Client: How does an antibody grip a surface where prolines, alanines and aromatic rings lie among charged side chains? That is the problem at this site on a DUF3168 domain-containing protein from Thermaceae.

The target sequence is: MASLQAAALRQFYAALETYPPLVALTGHVPGATSLGAGARIIGDSVRLRPHPIPGVVLGLGNRNQGGKATTHEALRDWEISLLVWAEDVFQAAEIAEAVEDFCSLARWETGPVRQAQWVSSQQMELSQDQEYISVLITVRLRIA

The starting Fv is: VH: QITLKESGPTLVKPTQTLTLTCTVSGFSLSNYLLHWIRQPPGKALEWLGVIYTSRFKLYNAAFMSRLTITKDNSKNQVVLTMNNMDPVDTATYYCARMILTMFALDYWGQGTLVTVSS VL: DIQMTQSPSSLSASVGDRVTITCKASQDIRSYLAWYQQKPGKAPKLLIYDADNRYTGVPDRFSGSGYGTDFTFTISSLQPEDIATYFCQQNSSFTSTFGQGTKLEIK

Modelled complex:
């Protein structure tokens, strides 16, 4: 039996990486799995380096509540993270807003995802040596 | 009940601007995408464009210099404007709803025939 | 731009026959393909989305398959009410393109 959380993450990623406003802002080639092939929205590689700039990287978040692992039909809330990399604050803001808009526009009629709710976007600390902006986006998935 | 209805003029003279309004009910435009498609008599369907947000719209390259799509969520309306109409633009014009995660048009309006002639 | 080539352009079949219609994309569109039925004077109706998923309420005699560039639509046992024109549509990335249609007639 495939993990419900893994299936939900795959479903969310598939919809996100084809969302045209985000694709346009990042230069992502839908379906690409390497930087050389044009991947800029990354969901299935934990070790992709260097990070795409601009780009969005899906990360695992913490579960919002201790869920009961024994029921597949119960709705579970699962917070996931998207890390935005951008060349400046204006690009970062546009990308973050596109993710927020995606969550509002996406309808989850099939599959394990029932809702994807934008929770917050927070600019990460800048260091003097970094020539890029990082924004952490938290999205709550409701899955069953 | 989900409905989409195209309204506007059915006869337009060459060089004039066509404005069509799609009025929807049974769903919110803030949560669904709306496409415009046309079909010349006896011919294939021809995609015109889609509106995602007020800041992001996509148009068929063949028409993009003449098309504008806007939406007003408070009025449940999406408006197509097409400049410089020509007799070859005679077609039935449809608006249609897309569920983003399905990549498909699940509800269509009945269509309105627009004739371009002198 | 992505071209969708649909074949045949017309076909005639008997009630009960298996009918197959194909669409070929000029580029890889993965599974982002839908099939529609359009009867004369009516708007199209969605039958199949994401290449092989039946839309709600669509009879199970309708099916789709394919991935990448080559797609197939099948009616397993043709019924009299299936007289229509059938279209495929790609919806990948920044464009949408329809096939030219297949007119299906009953003998």
């Amino acid at each position: 039996m495939a993990s419900l959380q893994a299936a939900a993450l795959r479903q969310f990623y598939a919809a996100l990486e084809t969302y045209p406003p985000l694709v346009a802002l990042t230069g992502h080639v839908p379906g690409a799995t390497s930087l050389g092939a044009g991947a800029r929205i990354i969901g299935d590689s934990v070790r992709l380096r260097p990070h795409p700039i601009p780009g969005v990287v899906l990360g695992l978040g913490n579960r919002n509540q201790g869920g009961k692992a024994t029921t597949h039909e119960a709705l579970r809330d699962w917070e996931i993270s998207l890390l935005v990399w951008a060349e400046d604050v204006f690009q970062a803001a546009e990308i973050a807003e596109a993710v927020e808009d995606f969550c509002s526009l996406a309808r989850w009629e099939t599959g394990p995802v029932r809702q994807a709710q934008w929770v917050s976007s927070q600019q990460m600390e800048l260091s003097q040596d970094q020539e890029y902006i990082s924004v952490l986006i938290t999205v709550r998935l409701r899955i069953a | 009940q989900i409905t989409l209805k195209e309204s506007g003029p059915t006869l337009v003279k060459p060089t004039q601007t066509l404005t069509l309004t799609c009025t929807v009910s049974g769903f919110s435009l803030s949560n669904y995408l709306l496409h415009w498609i046309r079909q010349p008599p006896g011919k294939a369907l021809e995609w015109l464009g889609v509106i995602y947000t007020s800041r992001f719209k996509l148009y068929n390259a063949a028409f993009m210099s003449r098309l504008t799509i806007t939406k007003d969520n408070s009025k449940n309306q999406v408006v197509l404007t097409m400049n410089n109409m020509d007799p070859v633009d005679t077609a039935t014009y449809y608006c249609a709803r897309m569920i983003l995660t399905m990549f498909a048009l699940d509800y269509w309006g009945q269509g309105t025939l627009v004739t371009v002639s002198s | 731009d992505i071209q969708m080539t649909q074949s045949p352009s017309s076909l005639s079949a008997s009630v009960g026959d298996r009918v197959t219609i194909t669409c070929k994309a000029s580029q890889d569109i993965r599974s982002y393909l839908a099939w529609y039925q359009q009867k004369p004077g009516k708007a199209p109706k969605l039958l199949i989305y994401d290449a092989d998923n039946r839309y709600t309420g669509v009879p199970d005699r309708f099916s789709g398959s394919g991935y990448g560039t080559d797609f197939t639509f099948t009616i397993s046992s043709l019924q009299p009410e299936d007289i229509a024109t059938y279209f495929c549509q790609q919806n990948s990335s920044f464009t949408s393109t329809f096939g030219q249609g297949t007119k299906l007639e009953i003998k």

Consultant: It has to balance covering nonpolar surface against the cost of taking water away from polar groups. All structures and outcomes here are computed, not measured. HC and LC mark the binder's heavy and light chains, and numbering is sequential along each chain.

Client: Would the antibody bind better or worse after HC F103R?

Consultant: Better, by prediction. In CDR-H3, phenylalanine rests against target T18, whereas arginine hydrogen-bonds to T18 and the backbone of target A14. HC M102 also reaches target E109, though HC N31 loses its hydrogen bond to target R107. The new polar pairing may explain the gain, and the edit is carried forward.

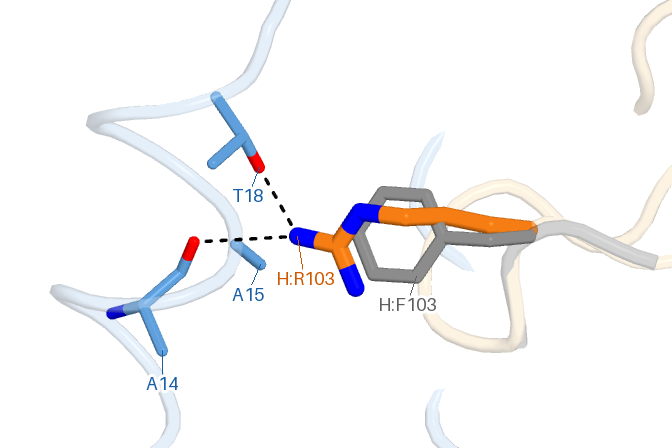
HC F103R beside target A14, A15 and T18, with the old side chain gray, the new one orange and target residues blue. In every panel, a dashed line is a polar contact in that particular model; the description keeps to bonds found in a majority of the models.

Client: True or false: HC R55Y with HC F56I would boost affinity.

Consultant: False; predicted affinity falls far below the best design so far. In CDR-H2, HC R55 forms a salt bridge with target E97, and HC F56 covers target P20, P21 and A24. The variant cannot be placed reliably, so losing the charge or the ring's fit is only a plausible cause.

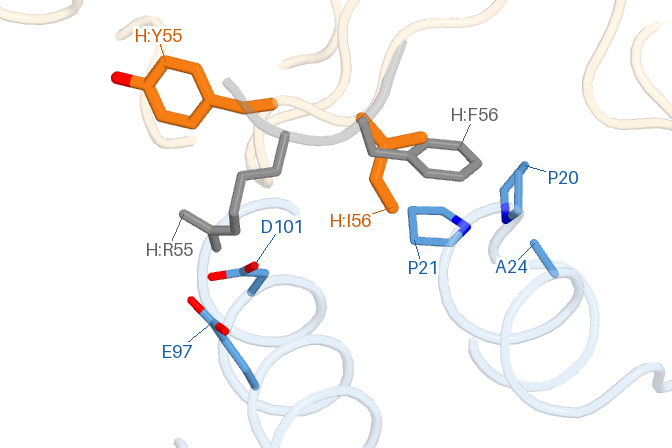
HC R55Y and HC F56I laid onto the earlier design's pose, near target P20, P21, A24, E97 and D101.

Client: Say what HC Y32L with HC F56S does to the interaction.

Consultant: It loosens the modelled interaction. In CDR-H1, tyrosine lies against target R107, while leucine only grazes target L105. Serine keeps target P21 but gives up P20 and A24. Other contacts with target L105 disappear, and HC R97 comes near the like-charged target R107. Either lost ring could be responsible.

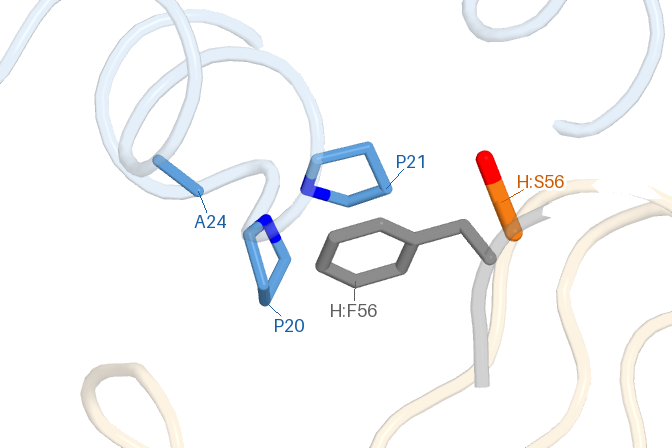
HC F56S with target P20, P21 and A24.

Client: How does HC F56M with HC R103D compare with the best design so far?

Consultant: It is predicted to fall far short, with no dependable bound arrangement. Flexible methionine replaces the ring over the target prolines, and aspartate cannot donate arginine's hydrogen bond to the target A14 backbone. Both could hurt, but this trial cannot separate them.

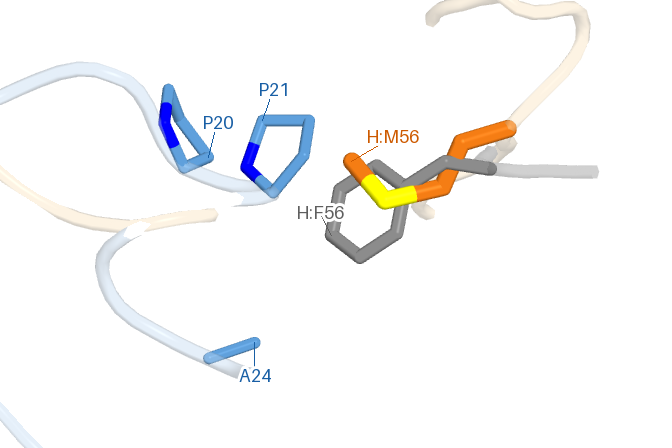
HC F56M laid onto the earlier design's pose, near target P20, P21 and A24.

Client: Better or worse after HC S30V with HC R103W?

Consultant: Worse, the prediction suggests. HC S30 makes a backbone hydrogen bond to target S104, while valine merely brushes S104 and L105. Tryptophan leans on target T18 and P20 without arginine's hydrogen bonds. The added nonpolar contact apparently fails to repay the polar losses.

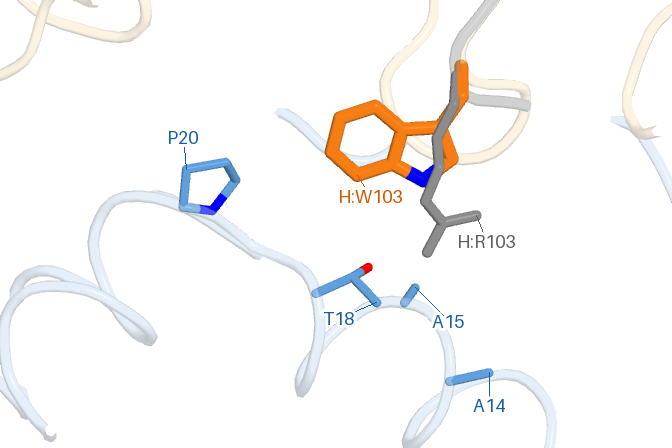
HC R103W with target A14, A15, T18 and P20.

Client: True or false: HC L29D with LC Y32R would raise affinity.

Consultant: False; expected affinity drops sharply, and the variant's placement is uncertain. HC L29 hardly reaches target L105, but leucine here commonly supports CDR-H1 from within, so a charge might unsettle the loop. In CDR-L1, arginine removes the ring that meets target T18.

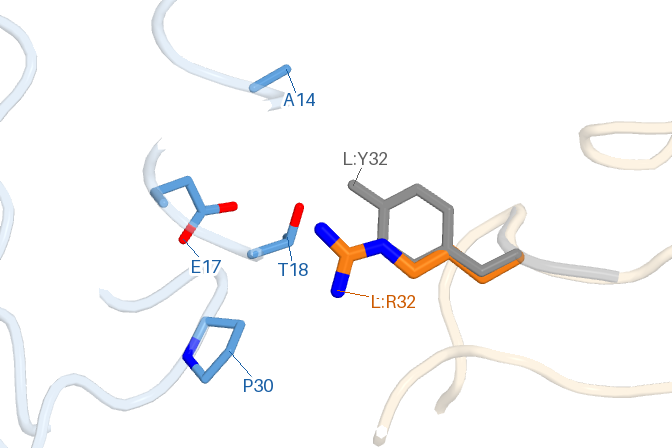
LC Y32R laid onto the earlier design's pose, near target A14, E17, T18 and P30.

Client: What do HC N31D and HC T101I together do to the interaction?

Consultant: They are predicted to loosen it. Aspartate gains a salt bridge with target R107 but loses asparagine's hydrogen bond to the target S104 backbone. Isoleucine keeps threonine's contacts with target A106 and W108, and touches R107 without bonding to its backbone. The salt bridge seems insufficient to offset the lost bonds or added bulk.

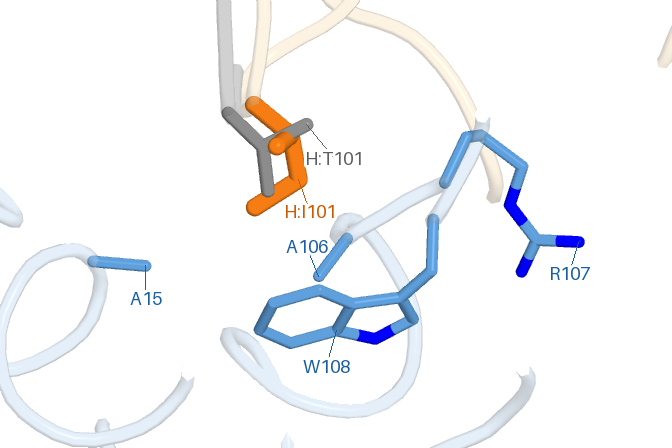
HC T101I with target A15, A106, R107 and W108.

Client: I would like to know how HC L58V with HC I99R compares with the best design so far.

Consultant: It matches it closely in predicted affinity, and neither edit is kept. Arginine retains isoleucine's contact with target E109, adds a salt bridge there and reaches target R107. Valine, however, lets go of target P20, and HC Y32, HC L100 and HC M102 each lose a contact. Gains and losses may cancel.

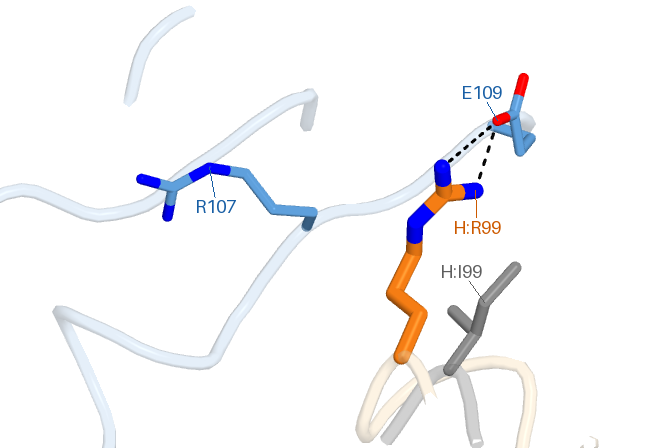
HC I99R with target R107 and E109.

Client: Would binding be better or worse after HC N31G with HC L100I?

Consultant: Far worse, as computed, with no trustworthy complex. HC L100 nestles among target Y19, F102, L105 and A106, where isoleucine's earlier branch might fit poorly. Glycine also removes the side chain lying against target R107 and makes its loop more flexible, so the blame is unresolved.

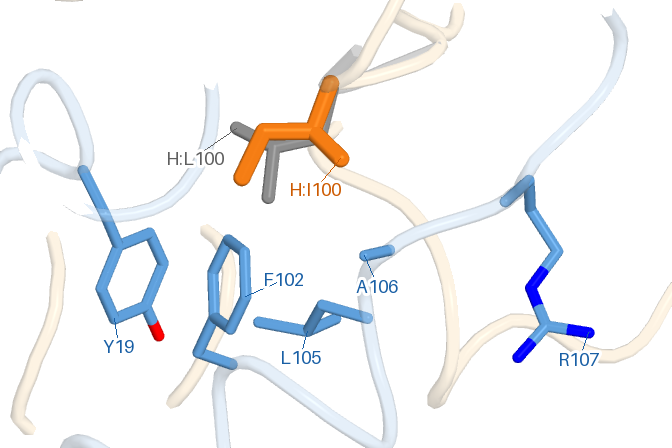
HC L100I laid onto the earlier design's pose, near target Y19, F102, L105, A106 and R107.

Client: True or false: HC L58V with HC R103Q would boost affinity.

Consultant: False; modelled affinity goes down. Valine again loses target P20, and glutamine only skims target T18, making neither of arginine's hydrogen bonds. Its shorter reach is a reasonable suspect, although HC L58V may contribute.

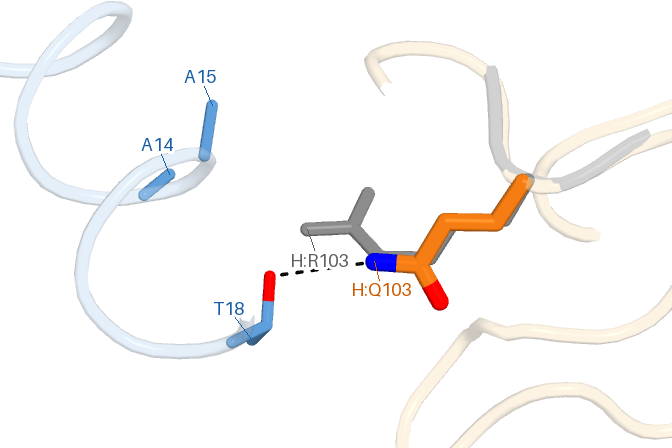
HC R103Q with target A14, A15 and T18.

Client: Say what HC T53Y does to the interaction.

Consultant: It greatly loosens the predicted interaction. This CDR-H2 threonine sits against target D101, on a helix. Tyrosine probably needs more room than that spot offers, though the variant's position is too uncertain to show a clash.

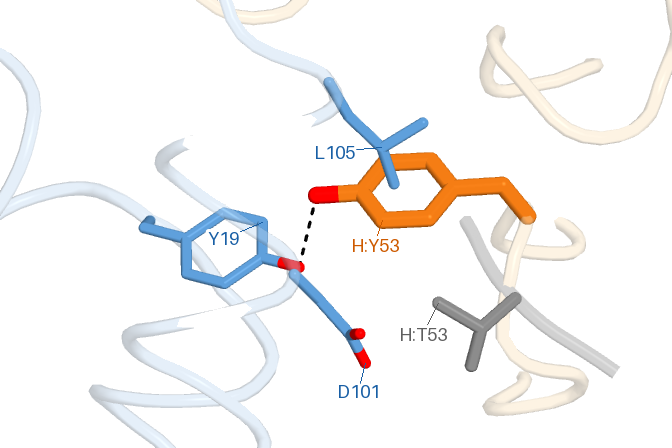
HC T53Y with target Y19, D101 and L105.

Client: How does HC T101P with LC F94S compare with the best design so far?

Consultant: It falls far short in computed affinity. In CDR-L3, phenylalanine covers target P20, V23 and A24, and serine holds none of them. Proline touches target A15, R107 and W108 but loses threonine's hydrogen bond to the R107 backbone. HC L100 bonds to that backbone instead, while leaving target F102 and A106. Reduced nonpolar coverage in both places likely matters.

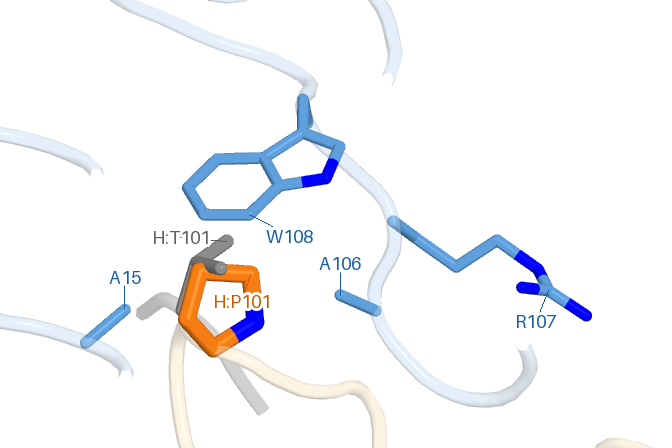
HC T101P with target A15, A106, R107 and W108.

Client: Better or worse after LC D52S with LC S93V?

Consultant: Better, by prediction, and both edits are carried forward. LC S93 has no lasting contact, whereas valine meets target T18, P20, V23 and P30, a largely nonpolar patch. LC position 52, in CDR-L2, engages the target in neither form. That points toward valine, without isolating its effect.

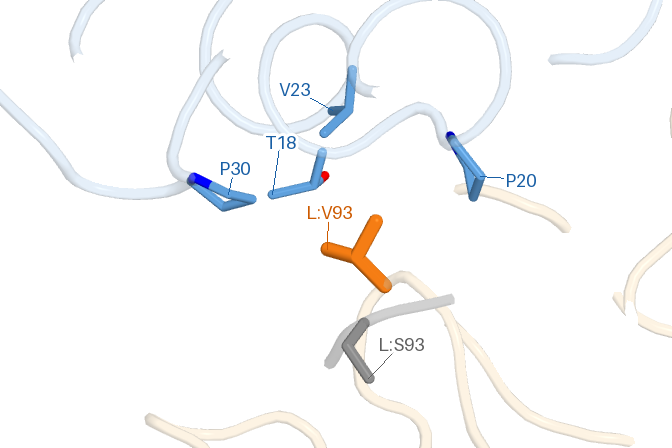
LC S93V with target T18, P20, V23 and P30.

Client: True or false: HC L33V with HC T101V would increase affinity.

Consultant: True, predicted affinity goes up, and both edits stay. HC V33 keeps leucine's contact with target L105. HC V101 retains target A106 and W108 and adds A15, giving up the hydrogen bond to the target R107 backbone. HC L58 also slips off target P20. Exchanging threonine's hydroxyl for a methyl may suit those nonpolar neighbours, but either edit could supply the gain.

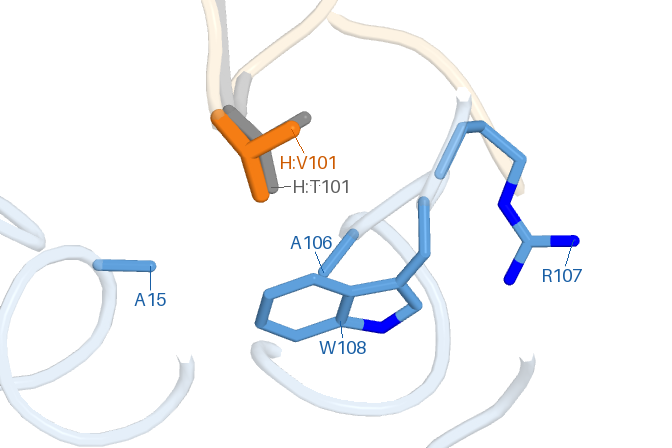
HC T101V with target A15, A106, R107 and W108.

Client: Say what HC V101A with LC F94S does to the interaction.

Consultant: It weakens the modelled interaction severely. Alanine keeps only target W108, losing A15 and A106. Serine again abandons target P20, V23 and A24, and LC V93 loses P20 as well. Both replacements seem too small to cover their patches.

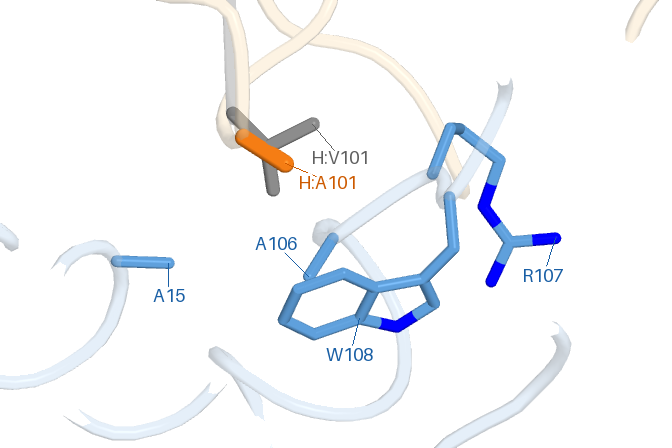
HC V101A with target A15, A106, R107 and W108.

Client: Where does HC Y52I stand against the best design so far?

Consultant: It is expected to fall short. Isoleucine touches target Y19, P20 and P21, as tyrosine does. Elsewhere, though, HC V33 loses target L105, HC L100 loses target A106 and LC V93 loses target P20. This CDR-H2 ring may help seat the other loops.

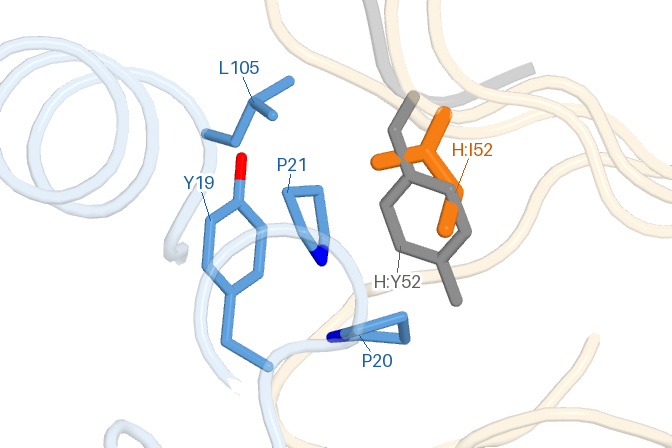
HC Y52I with target Y19, P20, P21 and L105.

Client: Would the antibody bind better or worse after HC V101F?

Consultant: Worse, according to the prediction. Phenylalanine keeps target A15 and W108 but loses A106, and LC Y32 parts from target T18. The ring is probably too bulky to settle where valine does.

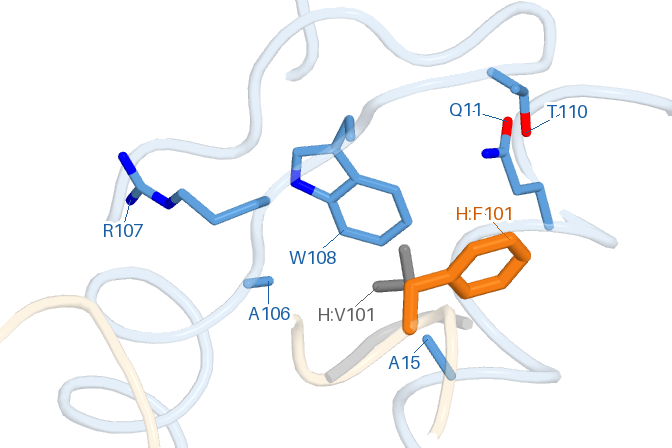
HC V101F with target Q11, A15, A106, R107, W108 and T110.

Client: Which design is best overall?

Consultant: The one carrying HC L33V, HC T101V, HC F103R, LC D52S and LC S93V. It is predicted to bind far better than the start, with a confidently modelled interface.

Its sequence is: VH: QITLKESGPTLVKPTQTLTLTCTVSGFSLSNYVLHWIRQPPGKALEWLGVIYTSRFKLYNAAFMSRLTITKDNSKNQVVLTMNNMDPVDTATYYCARMILVMRALDYWGQGTLVTVSS VL: DIQMTQSPSSLSASVGDRVTITCKASQDIRSYLAWYQQKPGKAPKLLIYDASNRYTGVPDRFSGSGYGTDFTFTISSLQPEDIATYFCQQNSVFTSTFGQGTKLEIK

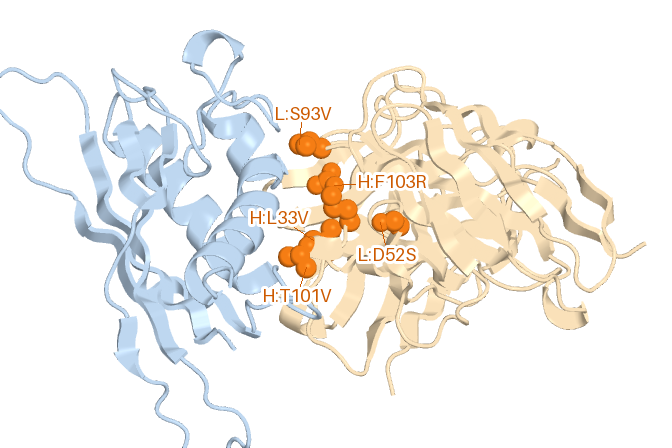
The whole final complex, with the target pale blue, the binder pale orange and side chains that differ from the start as orange spheres.

Client: What does this target want from a binder?

Consultant: The predictions favor broad nonpolar coverage around target P20, using rings at HC Y52, HC F56 and LC F94, with LC V93 alongside. Around target L105, A106 and W108, they favor closely fitting aliphatic side chains: HC V33, HC L100 and HC V101. Salt bridges from HC R55 to target E97 and LC R30 to target E17 accompany this core. Arginine fares best of the residues tried at HC 103, although its hydrogen bonds are not evident in the final complex.

They disfavor large rings at HC 53 and HC 101, and isoleucine at HC 52. Paired edits argue, less directly, against shrinking HC F56, HC V101 or LC F94, changing the branching of HC L100, or putting charges at HC 29 and LC 32. New salt bridges to target R107 or E109 bring no predicted gain in variants that also give up existing contacts.